Mutations at the interface of a minibinder against a gamma-glutamylcyclotransferase

The target is glutathione-specific gamma-glutamylcyclotransferase from Tistrella, or possibly one domain of it.

Target sequence: MMSMDGGDVWVFGYGSLMWRPGFEPAEARAALLYGYHRALCIYSTRYRGTPERPGLVMGLDRGGACRGIAFRIRADETRTVLAYLDDREMGQDDRVYLRRILPVRLDDGRRVPAVTYVADRNGARYTGRLGLEHMAELVRAGTGMMGTARDYLSQTLERMAEMGLHGGPLRDVLDAVARGVEVPTAEYTRATNLPSGPTSGKHV

Starting minibinder of 75 residues: MNYDDDEDIADIAEFLEILREMFENSTDLEEKKFILRLLQDQLEWLEDYSDNEELIEEIREFIKEVEEQIKEMEQ

Predicted structure:
Amino acid sequence: MMSMDGGDVWVFGYGSLMWRPGFEPAEARAALLYGYHRALCIYSTRYRGTPERPGLVMGLDRGGACRGIAFRIRADETRTVLAYLDDREMGQDDRVYLRRILPVRLDDGRRVPAVTYVADRNGARYTGRLGLEHMAELVRAGTGMMGTARDYLSQTLERMAEMGLHGGPLRDVLDAVARGVEVPTAEYTRATNLPSGPTSGKHV
Amino acid sequence: MNYDDDEDIADIAEFLEILREMFENSTDLEEKKFILRLLQDQLEWLEDYSDNEELIEEIREFIKEVEEQIKEMEQ
């Protein structure tokens, strides 16, 4: 694992950070993150679901690789930008993601350490391994303060496509959502226990 | 879901080359253990999401090599 010392800092984005960073980078480059893959591995219990009917949102889970965007932050802005990102990605009372420094390859061939926020496998909202149809049902049913998990996934895939990134397995989930029969919220709540394991929306 | 896209395989192969380079250049036991963990992560992911038996076997052999060196270093 690489560490970062003084000077400019790179940050790797794999989701909304790619098209809405919230800060002005000195440089932005397509990049390959080694060792983690993009996955719908986080229960959403407020913004794209509820504790009773959680949806799913993205995280980086261990294994594989992930194509995204790396942003260079000037040294004199590092403290402010990282504080913003920590608040955006981890919040004060919710530890869904962990900040890590991980190797990335930039599109010009440089390999740099980059700040990245990965899924906390020990966090309460980490899903573990879900099957395709189970993910599709959660995405189909999840509705929260920011809208549906279905819209979240669809918008995410659209933005990724605009940036030249293929959705791959995420597209499979959205396709499965479209094939399924919608279950009324009342029936679904009454008929199911919340998912078990290290993460569960019902414990919010 | 299946991550057998040619691009995904090439990206993993590139990562394995980097891990090989780190392994061969390192003299630090803790760094070797970290490399082992990264390889185990890759194997777990590939066994769950891929049918690329050649790449899976390559990782298994690499893991074996790293484990043997760690054992020697701990003696």

All structures and binding outcomes described here are computed predictions rather than measurements.

The first design carries E21Y, which may leave the binder about as potent at binding the target as the starting sequence, the initial incumbent. Glu21, in helix 1 of the binder, forms a salt bridge with target Arg111, whereas the uncharged tyrosine finds no lasting partner. Binder Asp48 also ceases to lie against target Arg129. The bridge to Arg111 therefore seems dispensable, as ion pairs that compete with water often are. The mutation is not retained.

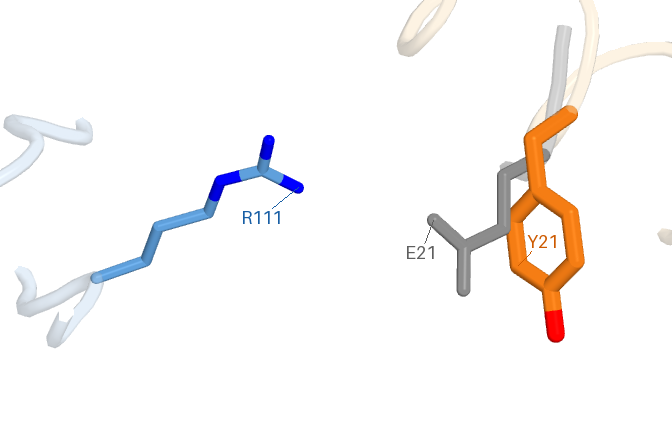
The E21Y site beside target Arg111, with the old side chain in gray, the new one in orange and the target residue in blue. Dashes in these pictures mark polar contacts in a single prediction; the text follows the consensus of the predictions, so the two can differ.

In the presence of F34W, predicted binding to the target appears essentially unaffected. Phe34, in binder helix 2, only grazes the target's Met1, and the larger tryptophan makes no persistent contact. Elsewhere, the binder's own Met1 parts from target Met135, and binder Glu21 loses its bridge to target Arg111. Position 34 is probably too peripheral for added aromatic surface to help, and the incumbent stands.

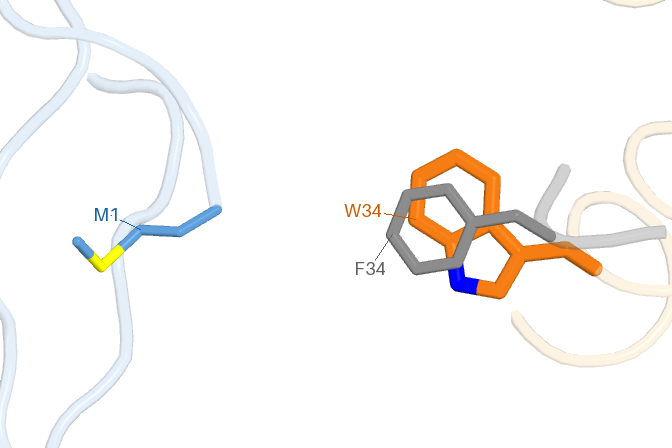
The F34W site, shown with Met1 of the target.

Following F15L, the binder is expected to bind the target far less tightly. In the incumbent, Phe15 of helix 1 rests against Tyr34 and Gly35 on a target strand. With leucine, the binder cannot be placed reliably on the target, so the new contacts are unknown. Glycine leaves the backbone accessible to a flat ring, and a branched aliphatic side chain may cover such a surface poorly. Phe15 is kept.

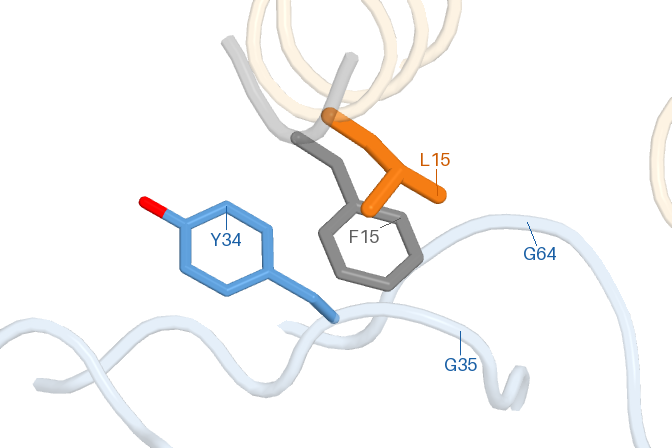
The F15L site, shown with target Tyr34, Gly35 and Gly64.

With M1I in place, the modelled binder appears to match the incumbent. Met1, in the binder's N-terminal loop, lies against target Met135 and Pro169. Isoleucine preserves these contacts and also reaches target Leu132. Either hydrophobic side chain seems to satisfy this nonpolar patch, and the added contact brings no evident benefit. The mutation is not carried forward.

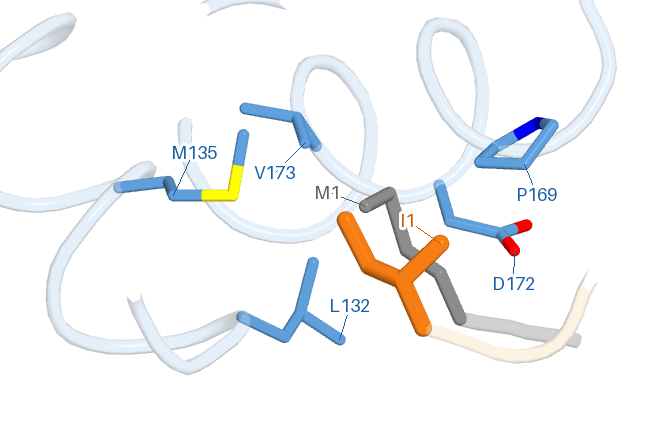
The M1I site, shown with target Leu132, Met135, Pro169, Asp172 and Val173.

D48Y is predicted to favor complex formation. Asp48, in binder helix 2, lies against target Arg129 and forms a salt bridge with it. Tyrosine gives up the charge pairing but remains against the arginine, and it adds a hydrogen bond to the backbone of Leu130 in the same target loop. A ring that can lie along an arginine while extending a hydroxyl to the main chain plausibly suits this loop better than a short acid does.

Other contacts change as well and may contribute. Binder Glu44 moves its salt bridge from target Arg121 to Arg129, binder Asp8 gains a hydrogen bond to target His166, and binder Tyr49 meets target His37, while the bridge from binder Glu21 to target Arg111 disappears. The D48Y design becomes the incumbent.

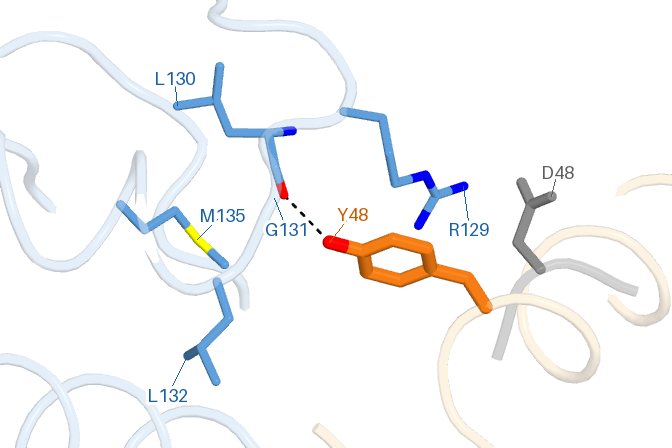
The D48Y site, shown with target Arg129, Leu130, Gly131, Leu132 and Met135.

W45Y, according to the prediction, may render the binder far more potent at binding the target than the new incumbent. Trp45 of binder helix 2 covers target His37, Gly63 and Gly64 and forms a hydrogen bond with the histidine. Tyrosine covers the same residues without that bond. Binder Tyr3 gains contact with target Gly168, while binder Met1 leaves target Pro169 and binder Asp8 loses its bond to target His166. These contacts do not readily explain so large a gain, although the smaller ring may seat more comfortably against the glycines. The design bearing D48Y+W45Y becomes the incumbent.

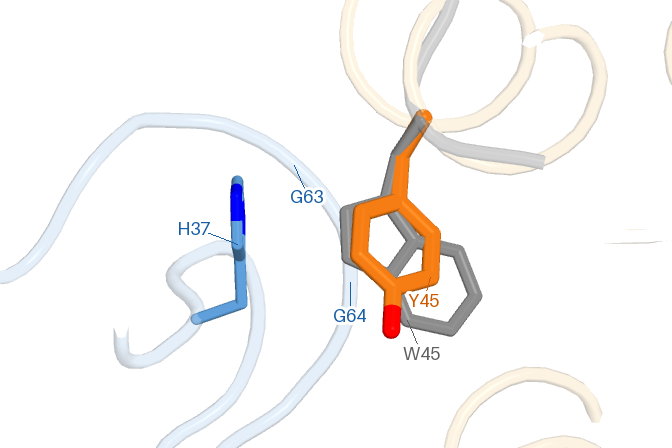
The W45Y site, shown with target His37, Gly63 and Gly64.

In the presence of E44I, computed binding appears little changed. Glu44, in binder helix 2, forms a salt bridge with target Arg129, which isoleucine merely brushes. The bridge seems to add little, perhaps because binder Tyr48 already engages that arginine. With no advantage from the mutation, the incumbent keeps Glu44.

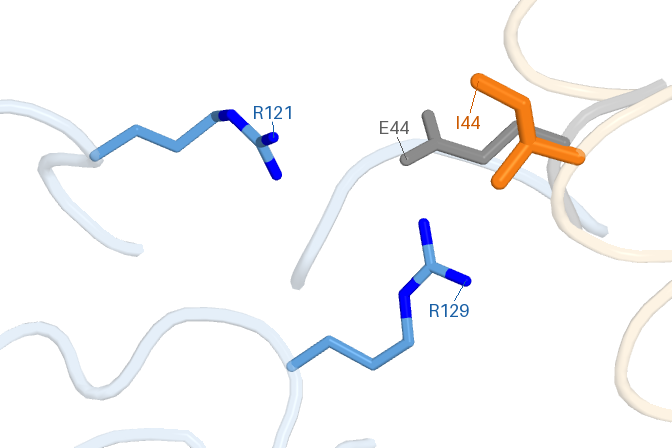
The E44I site, shown with target Arg121 and Arg129.

Following E14Y, the binder is predicted to bind the target less tightly. Glu14 of binder helix 1 lies against target Tyr34 and Arg105, accepting a hydrogen bond from the former and pairing with the charge of the latter. Tyrosine retains only the packing against Tyr34, and binder Ile18 loses touch with target Arg111. The carboxylate apparently serves the hydroxyl and the guanidinium group together in a way that a neutral ring cannot. Glu14 is retained.

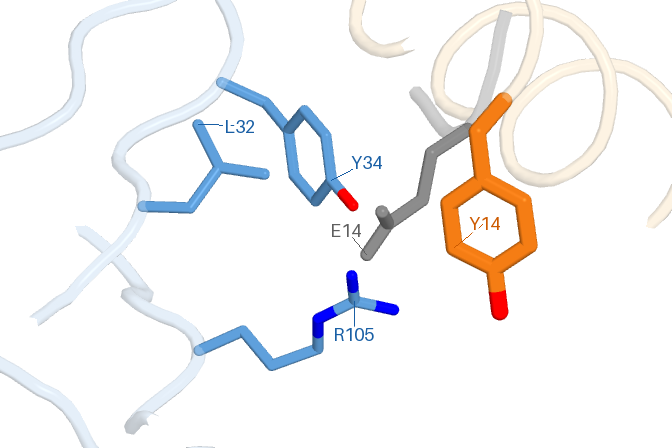
The E14Y site, shown with target Leu32, Tyr34 and Arg105.

With F15N in place, the binder appears in the prediction to underperform the incumbent. Asparagine at this helix 1 position still touches target Tyr34 but lacks the contact that phenylalanine makes with Gly35, and binder Gln42 separates from target Gly63. A small polar amide probably covers too little of the strand. The penalty is milder than that of leucine, which was tested on an earlier incumbent, and the contacts do not explain the difference. The mutation is discarded.

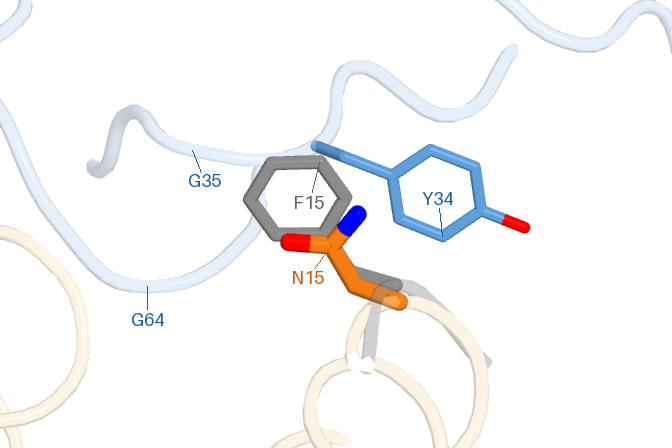
The F15N site, shown with target Tyr34, Gly35 and Gly64.

D41I likely disfavors formation of the modelled complex. Asp41, in binder helix 2, both touches target Arg62 and forms a salt bridge with it, whereas isoleucine keeps the contact without the charge. Binder Arg37 also lies close to Arg62, so the aspartate may be useful partly in offsetting the repulsion between these arginines. The incumbent is unchanged.

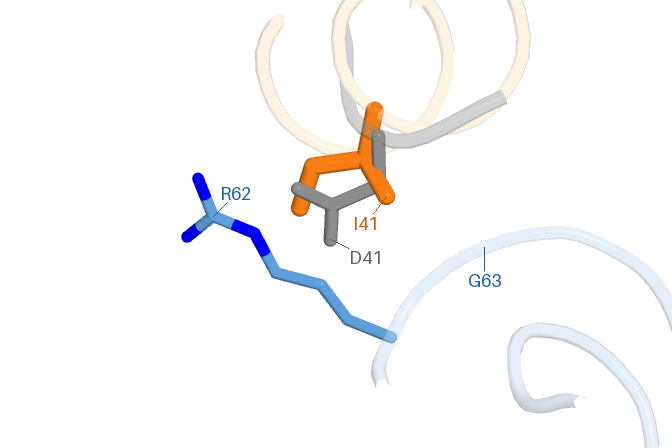
The D41I site, shown with target Arg62 and Gly63.

D11P is predicted to render the binder far less potent at binding the target than the incumbent. Asp11 of binder helix 1 sits against target Leu32 and Arg67 and pairs with the arginine's charge. Proline touches only Leu32. Binder Glu7 also loses both its packing and its salt bridge with Arg67, and binder Tyr3 withdraws from target Gly168. Because proline lacks the amide hydrogen needed for helical hydrogen bonding, it may distort this segment as well as removing a charge, although this design cannot separate the two effects. Asp11 stays.

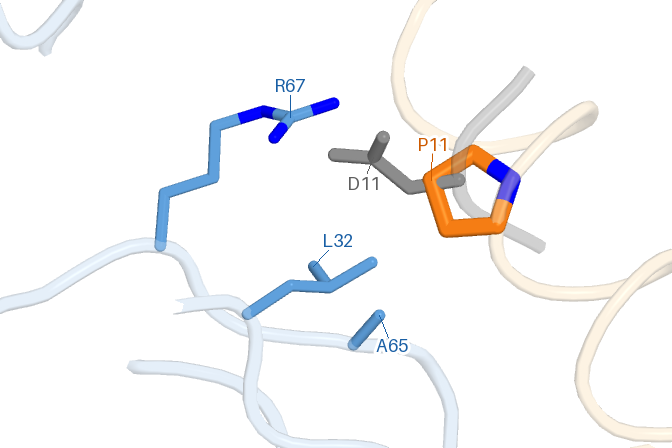
The D11P site, shown with target Leu32, Ala65 and Arg67.

In the presence of F15M, predicted binding appears diminished. Methionine reaches from binder helix 1 to target Tyr34 and Gly35 just as phenylalanine does, so the identity of the partners does not account for the loss. Taken with the leucine and asparagine designs, the result suggests that hydrophobicity alone is insufficient and that the site prefers a rigid, flat aromatic face. The incumbent again keeps Phe15.

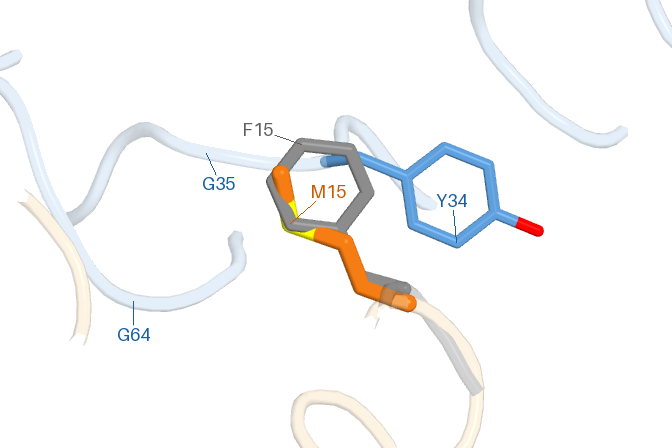
The F15M site, shown with target Tyr34, Gly35 and Gly64.

Following D41S, the binder is expected to hold the target less tightly. Serine in binder helix 2 still touches target Arg62 but cannot replace the aspartate's salt bridge. Binder Arg37 is no longer close to Arg62, yet any relief of repulsion fails to compensate. Since a small polar residue and a larger hydrophobic one both fall short, the negative charge is probably what matters at position 41. The mutation is not adopted.

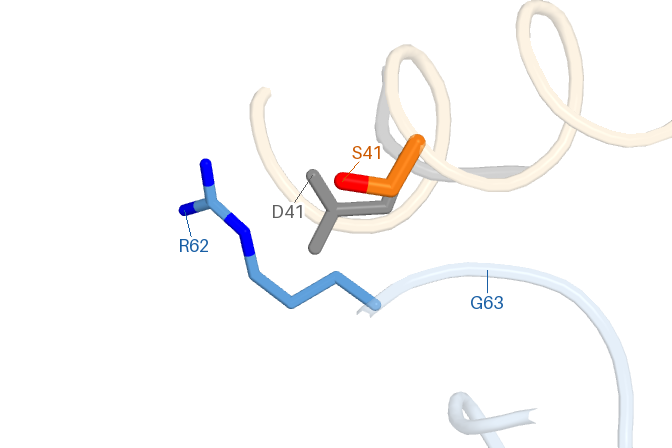
The D41S site, shown with target Arg62 and Gly63.

With Y45Q in place, the modelled binder appears to underperform the incumbent by a wide margin. Tyr45 of binder helix 2 lies over target His37, Gly63 and Gly64, but the glutamine design yields no trustworthy arrangement of the complex from which to read contacts. Both tryptophan and tyrosine cover this patch, which suggests that it needs an aromatic ring and that a flexible amide is a poor substitute. Tyr45 is retained.

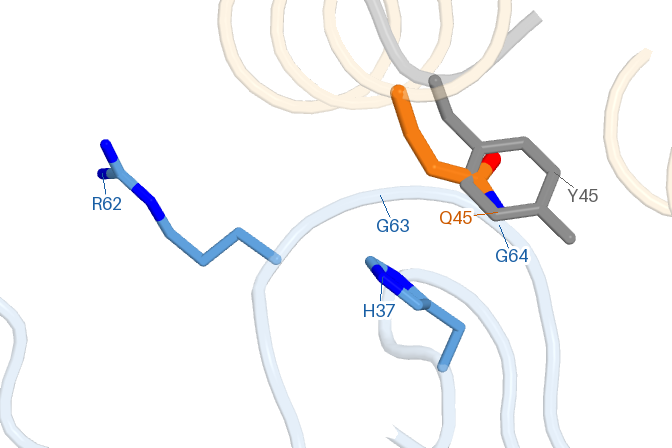
The Y45Q site, shown with target His37, Arg62, Gly63 and Gly64.

E7N is computed to disfavor complex formation. Glu7, early in binder helix 1, lies along target Arg67 and forms a salt bridge with it. The shorter, neutral asparagine holds no consistent contact, and the binder shifts on the target. Binder Asp11 alone may be insufficient to secure this end of the helix at Arg67. The incumbent stands.

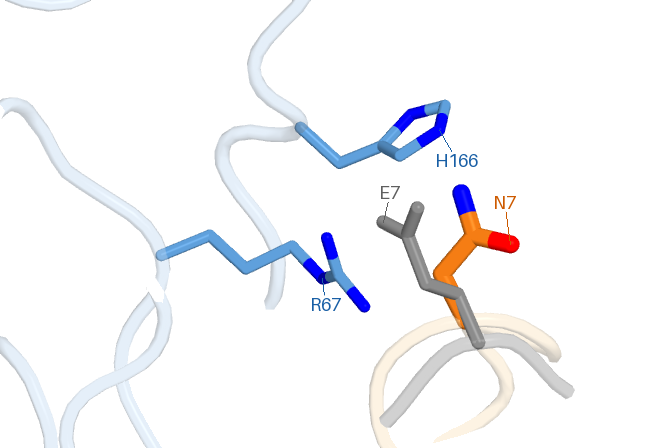
The E7N site, shown with target Arg67 and His166.

I12H may render the binder less potent than the incumbent in predicted binding. Ile12 of binder helix 1 rests on target Gly64. Histidine does so too, but the binder settles in an altered position. Binder Glu7 no longer lies against target Arg67, binder Gln42 leaves target Gly63, and binder Tyr48 loses its hydrogen bond to the backbone of target Leu130. The return of the bridge between binder Glu21 and target Arg111 does not make up the difference. The polar imidazole probably fits this space less well than isoleucine and displaces the surrounding interface. The mutation is rejected.

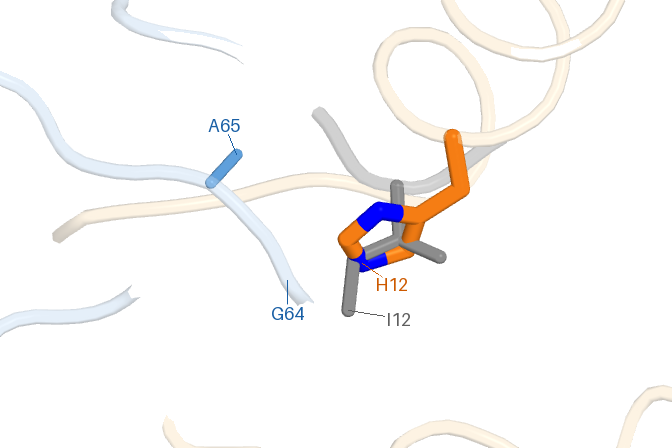
The I12H site, shown with target Gly64 and Ala65.

The best design overall carries D48Y+W45Y. It is predicted to bind far better than the starting sequence, and its interface is modelled with confidence.

Final sequence: MNYDDDEDIADIAEFLEILREMFENSTDLEEKKFILRLLQDQLEYLEYYSDNEELIEEIREFIKEVEEQIKEMEQ

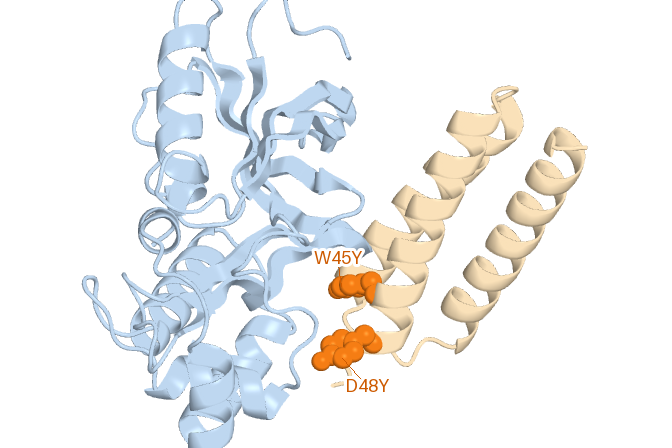
The whole final complex, with the target in pale blue, the binder in pale orange and the side chains introduced by D48Y+W45Y as orange spheres.

The predictions favor a binder that lays aromatic rings over the glycine-bearing strands of this target. Binder position 15 prefers phenylalanine against target Tyr34 and Gly35, and position 45 prefers tyrosine to either tryptophan or glutamine against target His37, Gly63 and Gly64. Tyrosine is also favored at binder position 48, where it reaches target Arg129 and the Leu130 backbone, and isoleucine is preferred to histidine at position 12. Around these residues, the predictions favor acidic side chains at binder positions 7 and 11 for target Arg67, at 14 for target Tyr34 and Arg105, and at 41 for target Arg62. By contrast, the salt bridges from binder positions 21 and 44 appear dispensable, and the hydrophobic exchanges tried at 1 and 34 make little difference. On this evidence, the changes to avoid are removing the ring at 15 or 45, neutralizing the acids at 7, 14 or 41, placing a polar ring at 12, and putting proline into helix 1 at position 11.